How does a binder grip a small greasy patch surrounded by charges? This site on Rpo4, a subunit of archaeal RNA polymerase, sets hydrophobic side chains among the acids and bases of its helices, next to an N-terminal loop with backbone groups available for pairing. Our binder is a 126-residue nanobody. Every structure here is a computer model, and every effect on binding is predicted from those models, not measured.

Target: MAKYLTLAEVKDILREENEKRDLNSLQKSALAHAEEFAKLSAEDSRKLVEELMQLDFVDERHAVKIADILPIHPDQVRVLYTKEKIVLPPEDIKKILDIVAKYI

Starting nanobody: EVQLVESGGGLVQAGDSLRLSCTASGRTSSIHRMAWFRQAPGKEREFVSVIVLVLDITDYADSVRGRFSISADSAKNTVYLQMNSLKPEDTAVYYCAVVGLGKATKSTLEEKVTHWGQGTQVTVSS

Co-folded model of the target and the binder:
Amino acid sequence: MAKYLTLAEVKDILREENEKRDLNSLQKSALAHAEEFAKLSAEDSRKLVEELMQLDFVDERHAVKIADILPIHPDQVRVLYTKEKIVLPPEDIKKILDIVAKYI
Amino acid sequence: EVQLVESGGGLVQAGDSLRLSCTASGRTSSIHRMAWFRQAPGKEREFVSVIVLVLDITDYADSVRGRFSISADSAKNTVYLQMNSLKPEDTAVYYCAVVGLGKATKSTLEEKVTHWGQGTQVTVSS
Repeated sequence: MAKYLTLAEVKDILREENEKRDLNSLQKSALAHAEEFAKLSAEDSRKLVEELMQLDFVDERHAVKIADILPIHPDQVRVLYTKEKIVLPPEDIKKILDIVAKYI
Repeated sequence: EVQLVESGGGLVQAGDSLRLSCTASGRTSSIHRMAWFRQAPGKEREFVSVIVLVLDITDYADSVRGRFSISADSAKNTVYLQMNSLKPEDTAVYYCAVVGLGKATKSTLEEKVTHWGQGTQVTVSS
């Protein structure tokens, strides 16, 4: 089962829920954030996550962050892995950027 | 590929409870919504309940609201349907389903199903 949602997915799901009933305060905050920052359609953001996860060194958590950020520079990728003390080789960073480029 | 296995069906008396389980295996990382449908003999399959995983947003058919409860345990890749105060009209084959991305209403949700389980029989006698 999915453990993470992209911001585009959160946006679509919470907009749909809000048509049915009032959102609680946490849901309102999540929707506001997702409306401000989501870049892709929900469908394209999940497609990007799935494509990134075909790389065996990309887990779901990082794939979702990458799909939300849409990095265009190696430094943007490196920052996502810094807290885990992982240094990706330049060729792996390039694989990520090449996949993301299809969606920009 | 995703596989779905339902369990927990059986024969019970009116007023009893049952808990159905649906365990997903395979490529489960793309599963965002799961649903229960049911099909009574001679009738069309109908929506019972849906859950949006992660956000834990649920909805129900009017005929089961207040009696049935859907929940998920993402660590076990399992969705549950707790069925309380069962009635003879609840007799059906219950199907677990993966529901794909995209906007859907209760009446259009089945069109978004990407994977079905084989179903589990629930029989409620008078």

Numbering runs sequentially along each chain, not by an antibody scheme. At the start, the binder's CDR1 pairs with the backbone of target M1 and A2, while CDR2 covers target L5, I13 and L14. Each variant is built on the best design so far, called the template.

## Variant 1: L55V/L101G

In the L55V/L101G variant, predicted recognition of the target is poorer, so the template stays. In CDR2, L55 rests against target L5, I13 and L14, while L101 in CDR3 only grazes target E9 and A42. The variant cannot be placed reliably. Valine may be too short for the hydrophobic patch, though either substitution could be responsible.

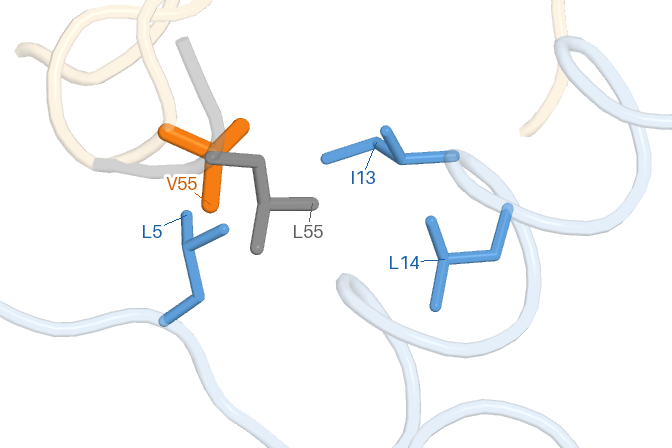
L55V beside target L5, I13 and L14, with the old side chain gray, the new one orange and target residues blue. In every panel, a dashed line is a polar contact in that particular model; the text follows the consensus of the predictions, so the two can differ.

## Variant 2: V52G

Carrying V52G, the binder is predicted to interact more weakly than the template, and the change is dropped. V52 in CDR2 touches target I13, and with glycine the model finds no dependable binding arrangement. Removing the side chain probably uncovers I13 and loosens the loop.

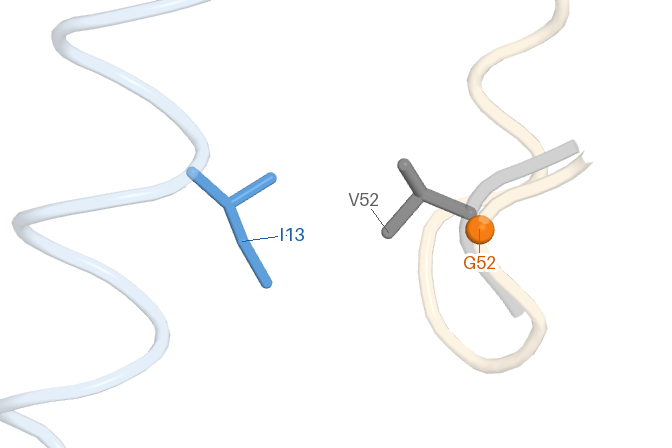
V52G beside target I13.

## Variant 3: I31L/H32N/R33H

I31L/H32N/R33H is expected to leave the binder holding on far less tightly, and is discarded. In the template's CDR1, I31 pairs backbone to backbone with target A2, H32 hydrogen-bonds to target E9 and R46 while touching A2 and L5, and R33 brushes target E16. The variant's placement is uncertain. Losing the well-connected histidine is a plausible cause, but its effect is not isolated.

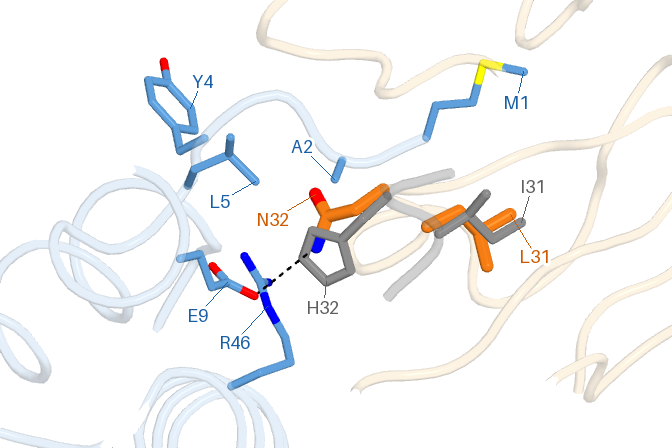
H32N and I31L with target M1, A2, Y4, L5, E9 and R46.

## Variant 4: G102K

With G102K, the modelled interaction is reinforced, and this becomes the template. Neither residue at this CDR3 position makes lasting contact with the target. Elsewhere, binder K112 gains a salt bridge to target E16, while binder H32 lets go of target A2 and R46. The benefit seems indirect, perhaps from a less flexible loop or extra positive charge near an acidic helix.

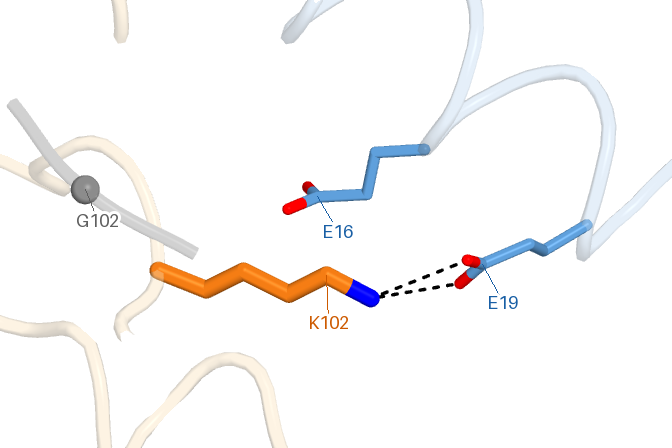
G102K with target E16 and E19.

## Variant 5: L53M

For L53M, we'd expect binding on par with the template's, so leucine stays. Both side chains lie against target M1 from CDR2, and one medium-sized hydrophobic group apparently serves as well as the other.

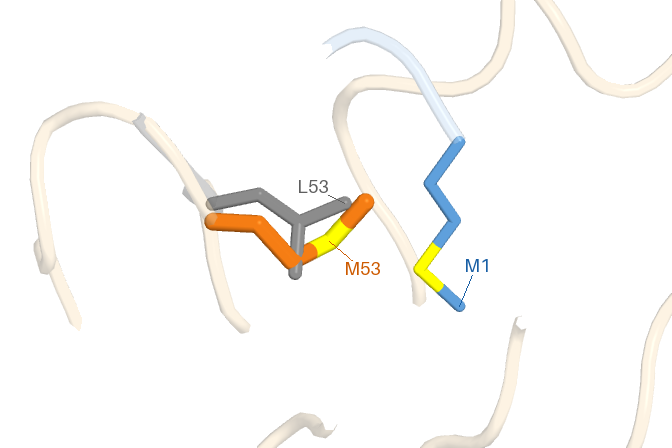
L53M beside target M1.

## Variant 6: D59P

In the D59P variant, predicted recognition is far poorer, and the template is unchanged. D59 in CDR2 forms a salt bridge with target R21, whereas the proline variant yields no trustworthy complex. Proline removes both the charge and a backbone hydrogen-bond donor, so it may disturb the binder's own structure too.

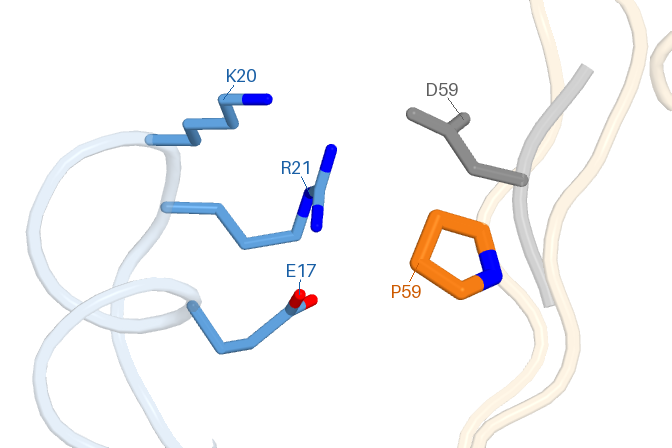
D59P with target E17, K20 and R21.

## Variant 7: L109Y

Carrying L109Y, the binder forms a far stronger predicted interaction and becomes the template. L109 in CDR3 has no regular partner, but tyrosine lies against target E17 and K20 and hydrogen-bonds to E17 and R21. It likely suits these long charged residues because its ring can cover their carbon stems while its hydroxyl meets their tips. Among other shifts, binder R33 gains a salt bridge to target E17, and binder S29 a hydrogen bond to target E50.

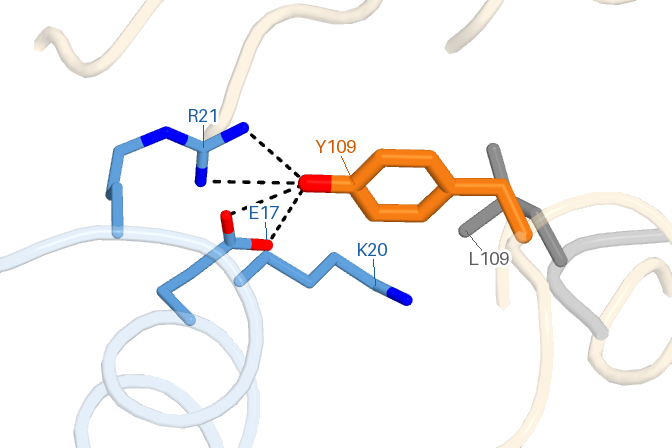
L109Y with target E17, K20 and R21.

## Variant 8: L101I

L101I is predicted to leave the binder holding about as tightly, and is not kept. In this template, L101 touches target D12 and I13, while isoleucine reaches only I13. Keeping that hydrophobic contact may be enough.

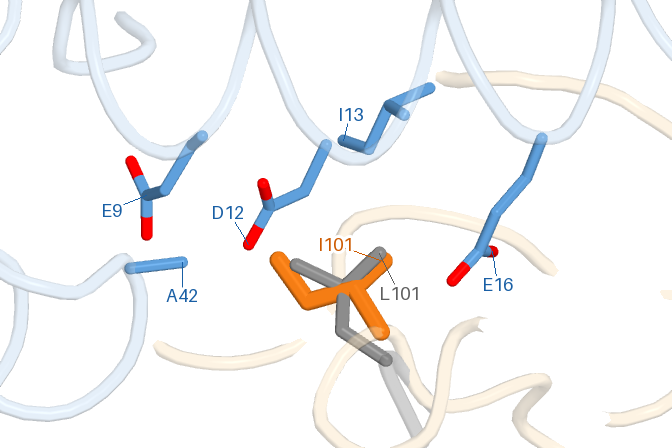
L101I with target E9, D12, I13, E16 and A42.

## Variant 9: Y109H

With Y109H, the modelled interaction is badly undermined, so tyrosine stays. Histidine hydrogen-bonds to target K20 but gives up tyrosine's bonds to target E17 and R21, along with its packing. The recent gains at binder S29 and R33 also vanish. The smaller, more polar ring probably covers too little of the helix.

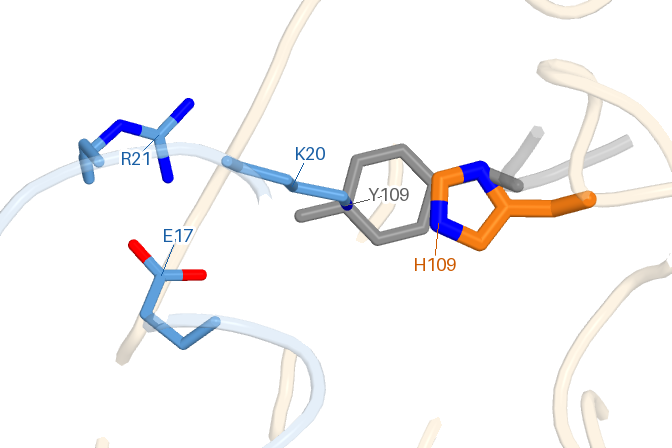
Y109H with target E17, K20 and R21.

## Variant 10: H32I/L53F

For H32I/L53F, we'd expect stronger binding than the template's, and both substitutions carry forward. I32 keeps histidine's contact with target L5 and E9, but loses the hydrogen bond to E9 and the contact with target I13. F53, like leucine, sits against target M1. Elsewhere, polar contacts come and go, with binder D59 gaining a salt bridge to target K20. A better hydrophobic fit is possible, but the contacts don't single out either substitution.

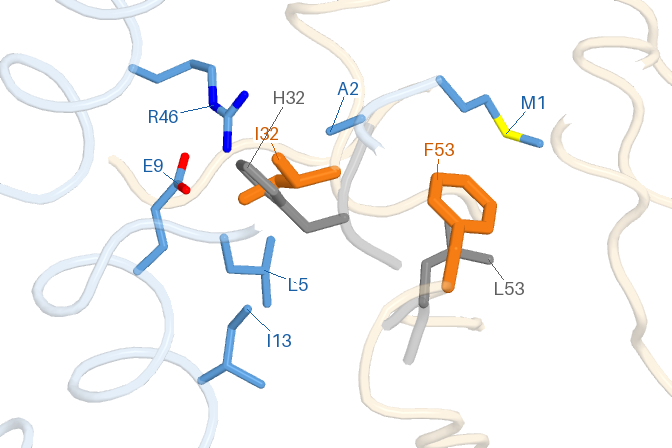
H32I and L53F with target M1, A2, L5, E9, I13 and R46.

## Variant 11: K106P

In the K106P variant, predicted recognition is essentially intact, and the template stays. Neither residue engages the target steadily, which may be why this CDR3 position tolerates proline. A few contacts lapse elsewhere at no evident cost.

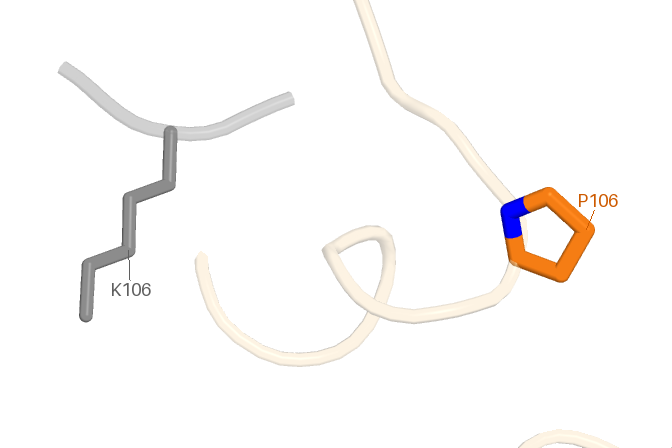
K106P, with the old binder laid onto the new pose and no target residue close enough to draw.

## Variant 12: V52K/F53Y/D59E

Carrying V52K/F53Y/D59E, the binder forms a stronger predicted interaction and becomes the template. K52 keeps valine's contact with target I13 and adds salt bridges to target E16 and E17, a natural fit for a carbon chain with a positive tip. Y53 still meets target M1, and now also touches target A2 and hydrogen-bonds to its backbone.

E59 looks less comfortable: it keeps the bridge to target K20, loses the one to R21 and approaches the like-charged E17. The gain belongs to the trio and need not mean that each member helps.

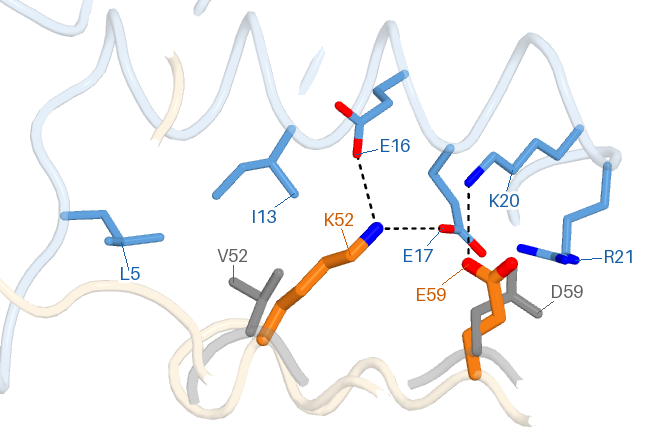
V52K and D59E with target L5, I13, E16, E17, K20 and R21.

## Variant 13: I32E/R33E

I32E/R33E is expected to leave the binder holding far less tightly, and is dropped. E32 still touches target L5 and gains a salt bridge to target R46, but puts negative charge beside target E9. E33 loses arginine's bridge to target E16 and finds no replacement, and binder K52 loses its bridge to target E17. This acidic face probably repels the added carboxylates.

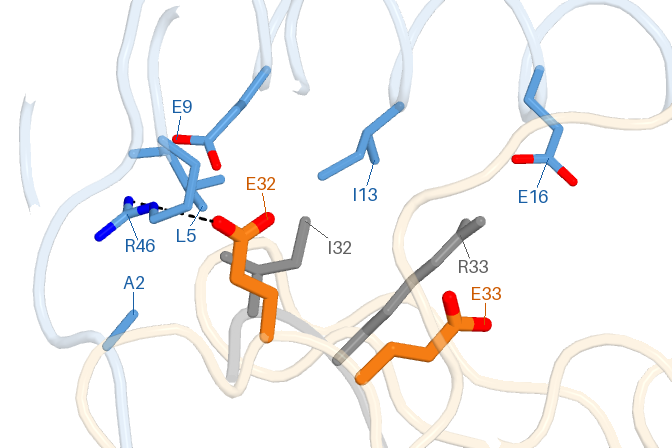
I32E and R33E with target A2, L5, E9, I13, E16 and R46.

## Variant 14: K52H/Y109Q/K112T

With K52H/Y109Q/K112T, the modelled interaction is severely weakened, so the template stands. H52 still touches target I13 but lacks lysine's bridges to target E16 and E17. Q109 loses the hydrogen bond that tyrosine now makes to target K20, and T112 loses another bridge to E16. Stripping partners from these glutamates is a likely cause, though inseparable from the loss of the tyrosine ring.

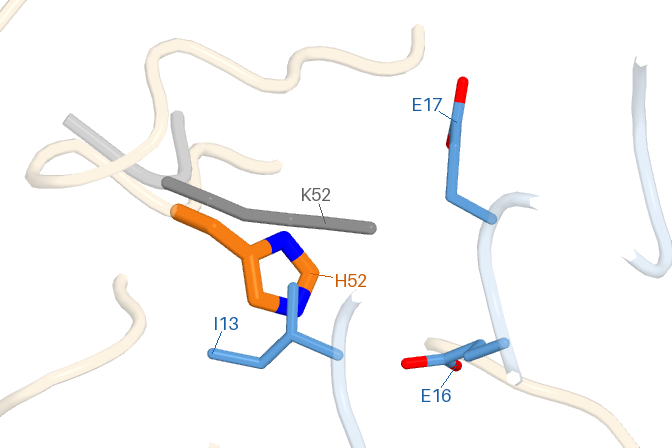
K52H with target I13, E16 and E17.

## Variant 15: T28K/I31F/V54P

For T28K/I31F/V54P, we'd expect far weaker binding than the template's, and none of the three is kept. Binder T28 and I31 pair with the backbones of target M1 and A2, respectively, and binder V54 touches target L5. No convincing placement emerges for the variant. Bulkier CDR1 side chains might crowd the target's N-terminus, or proline might distort CDR2.

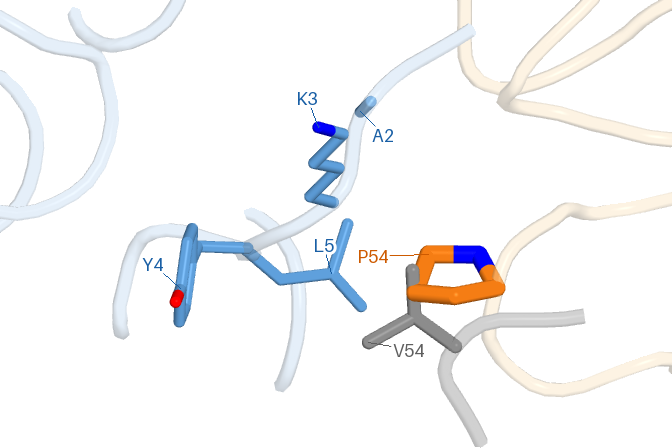
V54P with target A2, K3, Y4 and L5.

## Variant 16: Y109W

In the Y109W variant, predicted recognition is about the same, so tyrosine remains. Tryptophan trades the hydrogen bond to target K20 for packing against target E16. Alongside the leucine and histidine results, this suggests that a large aromatic ring matters more here than any particular hydrogen bond.

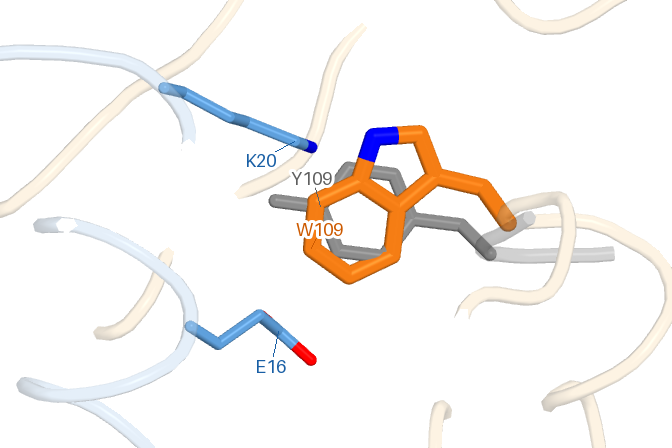
Y109W with target E16 and K20.

## Variant 17: Y53V

Carrying Y53V, the binder forms a far weaker predicted interaction, and the change is rejected. Valine still touches target M1 but loses both the contact with target A2 and the hydrogen bond to its backbone. Binder N77 also stops nestling against M1. Tyrosine's reach, its hydroxyl or both appear to help hold the N-terminus.

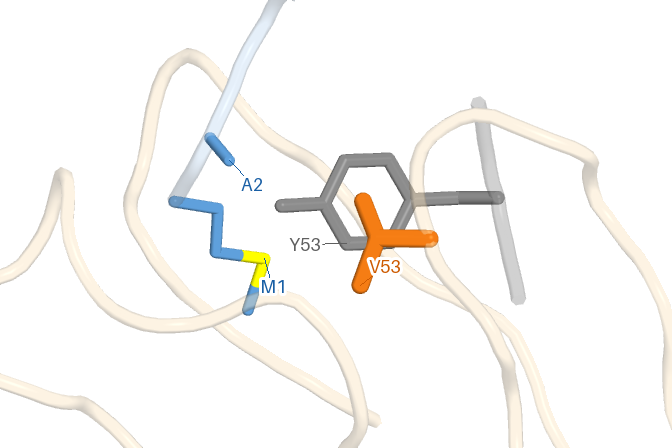
Y53V with target M1 and A2.

## The resulting design

The best design overall is variant 12, which differs from the start by H32I/V52K/L53Y/D59E/G102K/L109Y. It is predicted to bind far better than the starting nanobody, and its interface is modelled with confidence.

Final nanobody: EVQLVESGGGLVQAGDSLRLSCTASGRTSSIIRMAWFRQAPGKEREFVSVIKYVLDITEYADSVRGRFSISADSAKNTVYLQMNSLKPEDTAVYYCAVVGLKKATKSTYEEKVTHWGQGTQVTVSS

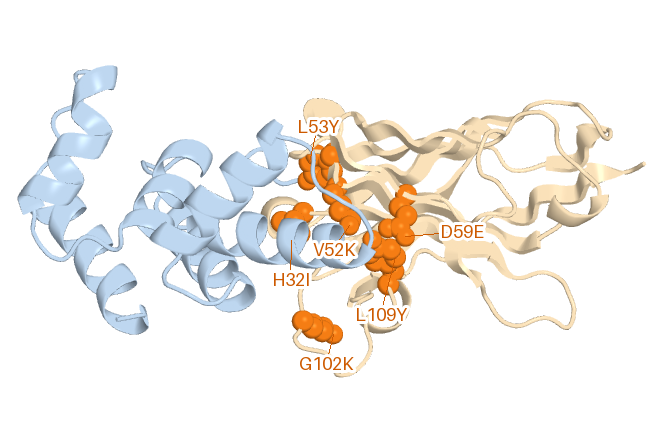
The whole final complex, with the target pale blue, the binder pale orange and side chains that differ from the start as orange spheres.

## What this target wants

At the target's N-terminus, the predictions favor backbone pairing from binder positions 28 and 31, with framework residues N77 and V79 flanking target M1. Tyrosine suits binder position 53, where it covers M1 and reaches the backbone of target A2.

Over target L5, I13 and L14, they favor aliphatic side chains at binder positions 32, 54, 55 and 101. Facing target E16 and E17, they favor positive charge at binder positions 33, 52 and 112, with K52 also covering I13. Both preferences rest mostly on combined substitutions. Single substitutions support a large aromatic at binder position 109, and lysine over glycine at 102 despite its lack of steady contact. An acid at binder position 59 can pair with target K20 or R21.

The predictions argue against glycine at binder position 52, valine at 53, histidine at 109 and a pair of acids at 32 and 33. Proline is tolerated at 106, off the contact surface, but both variants that put it in CDR2 are predicted to bind far worse.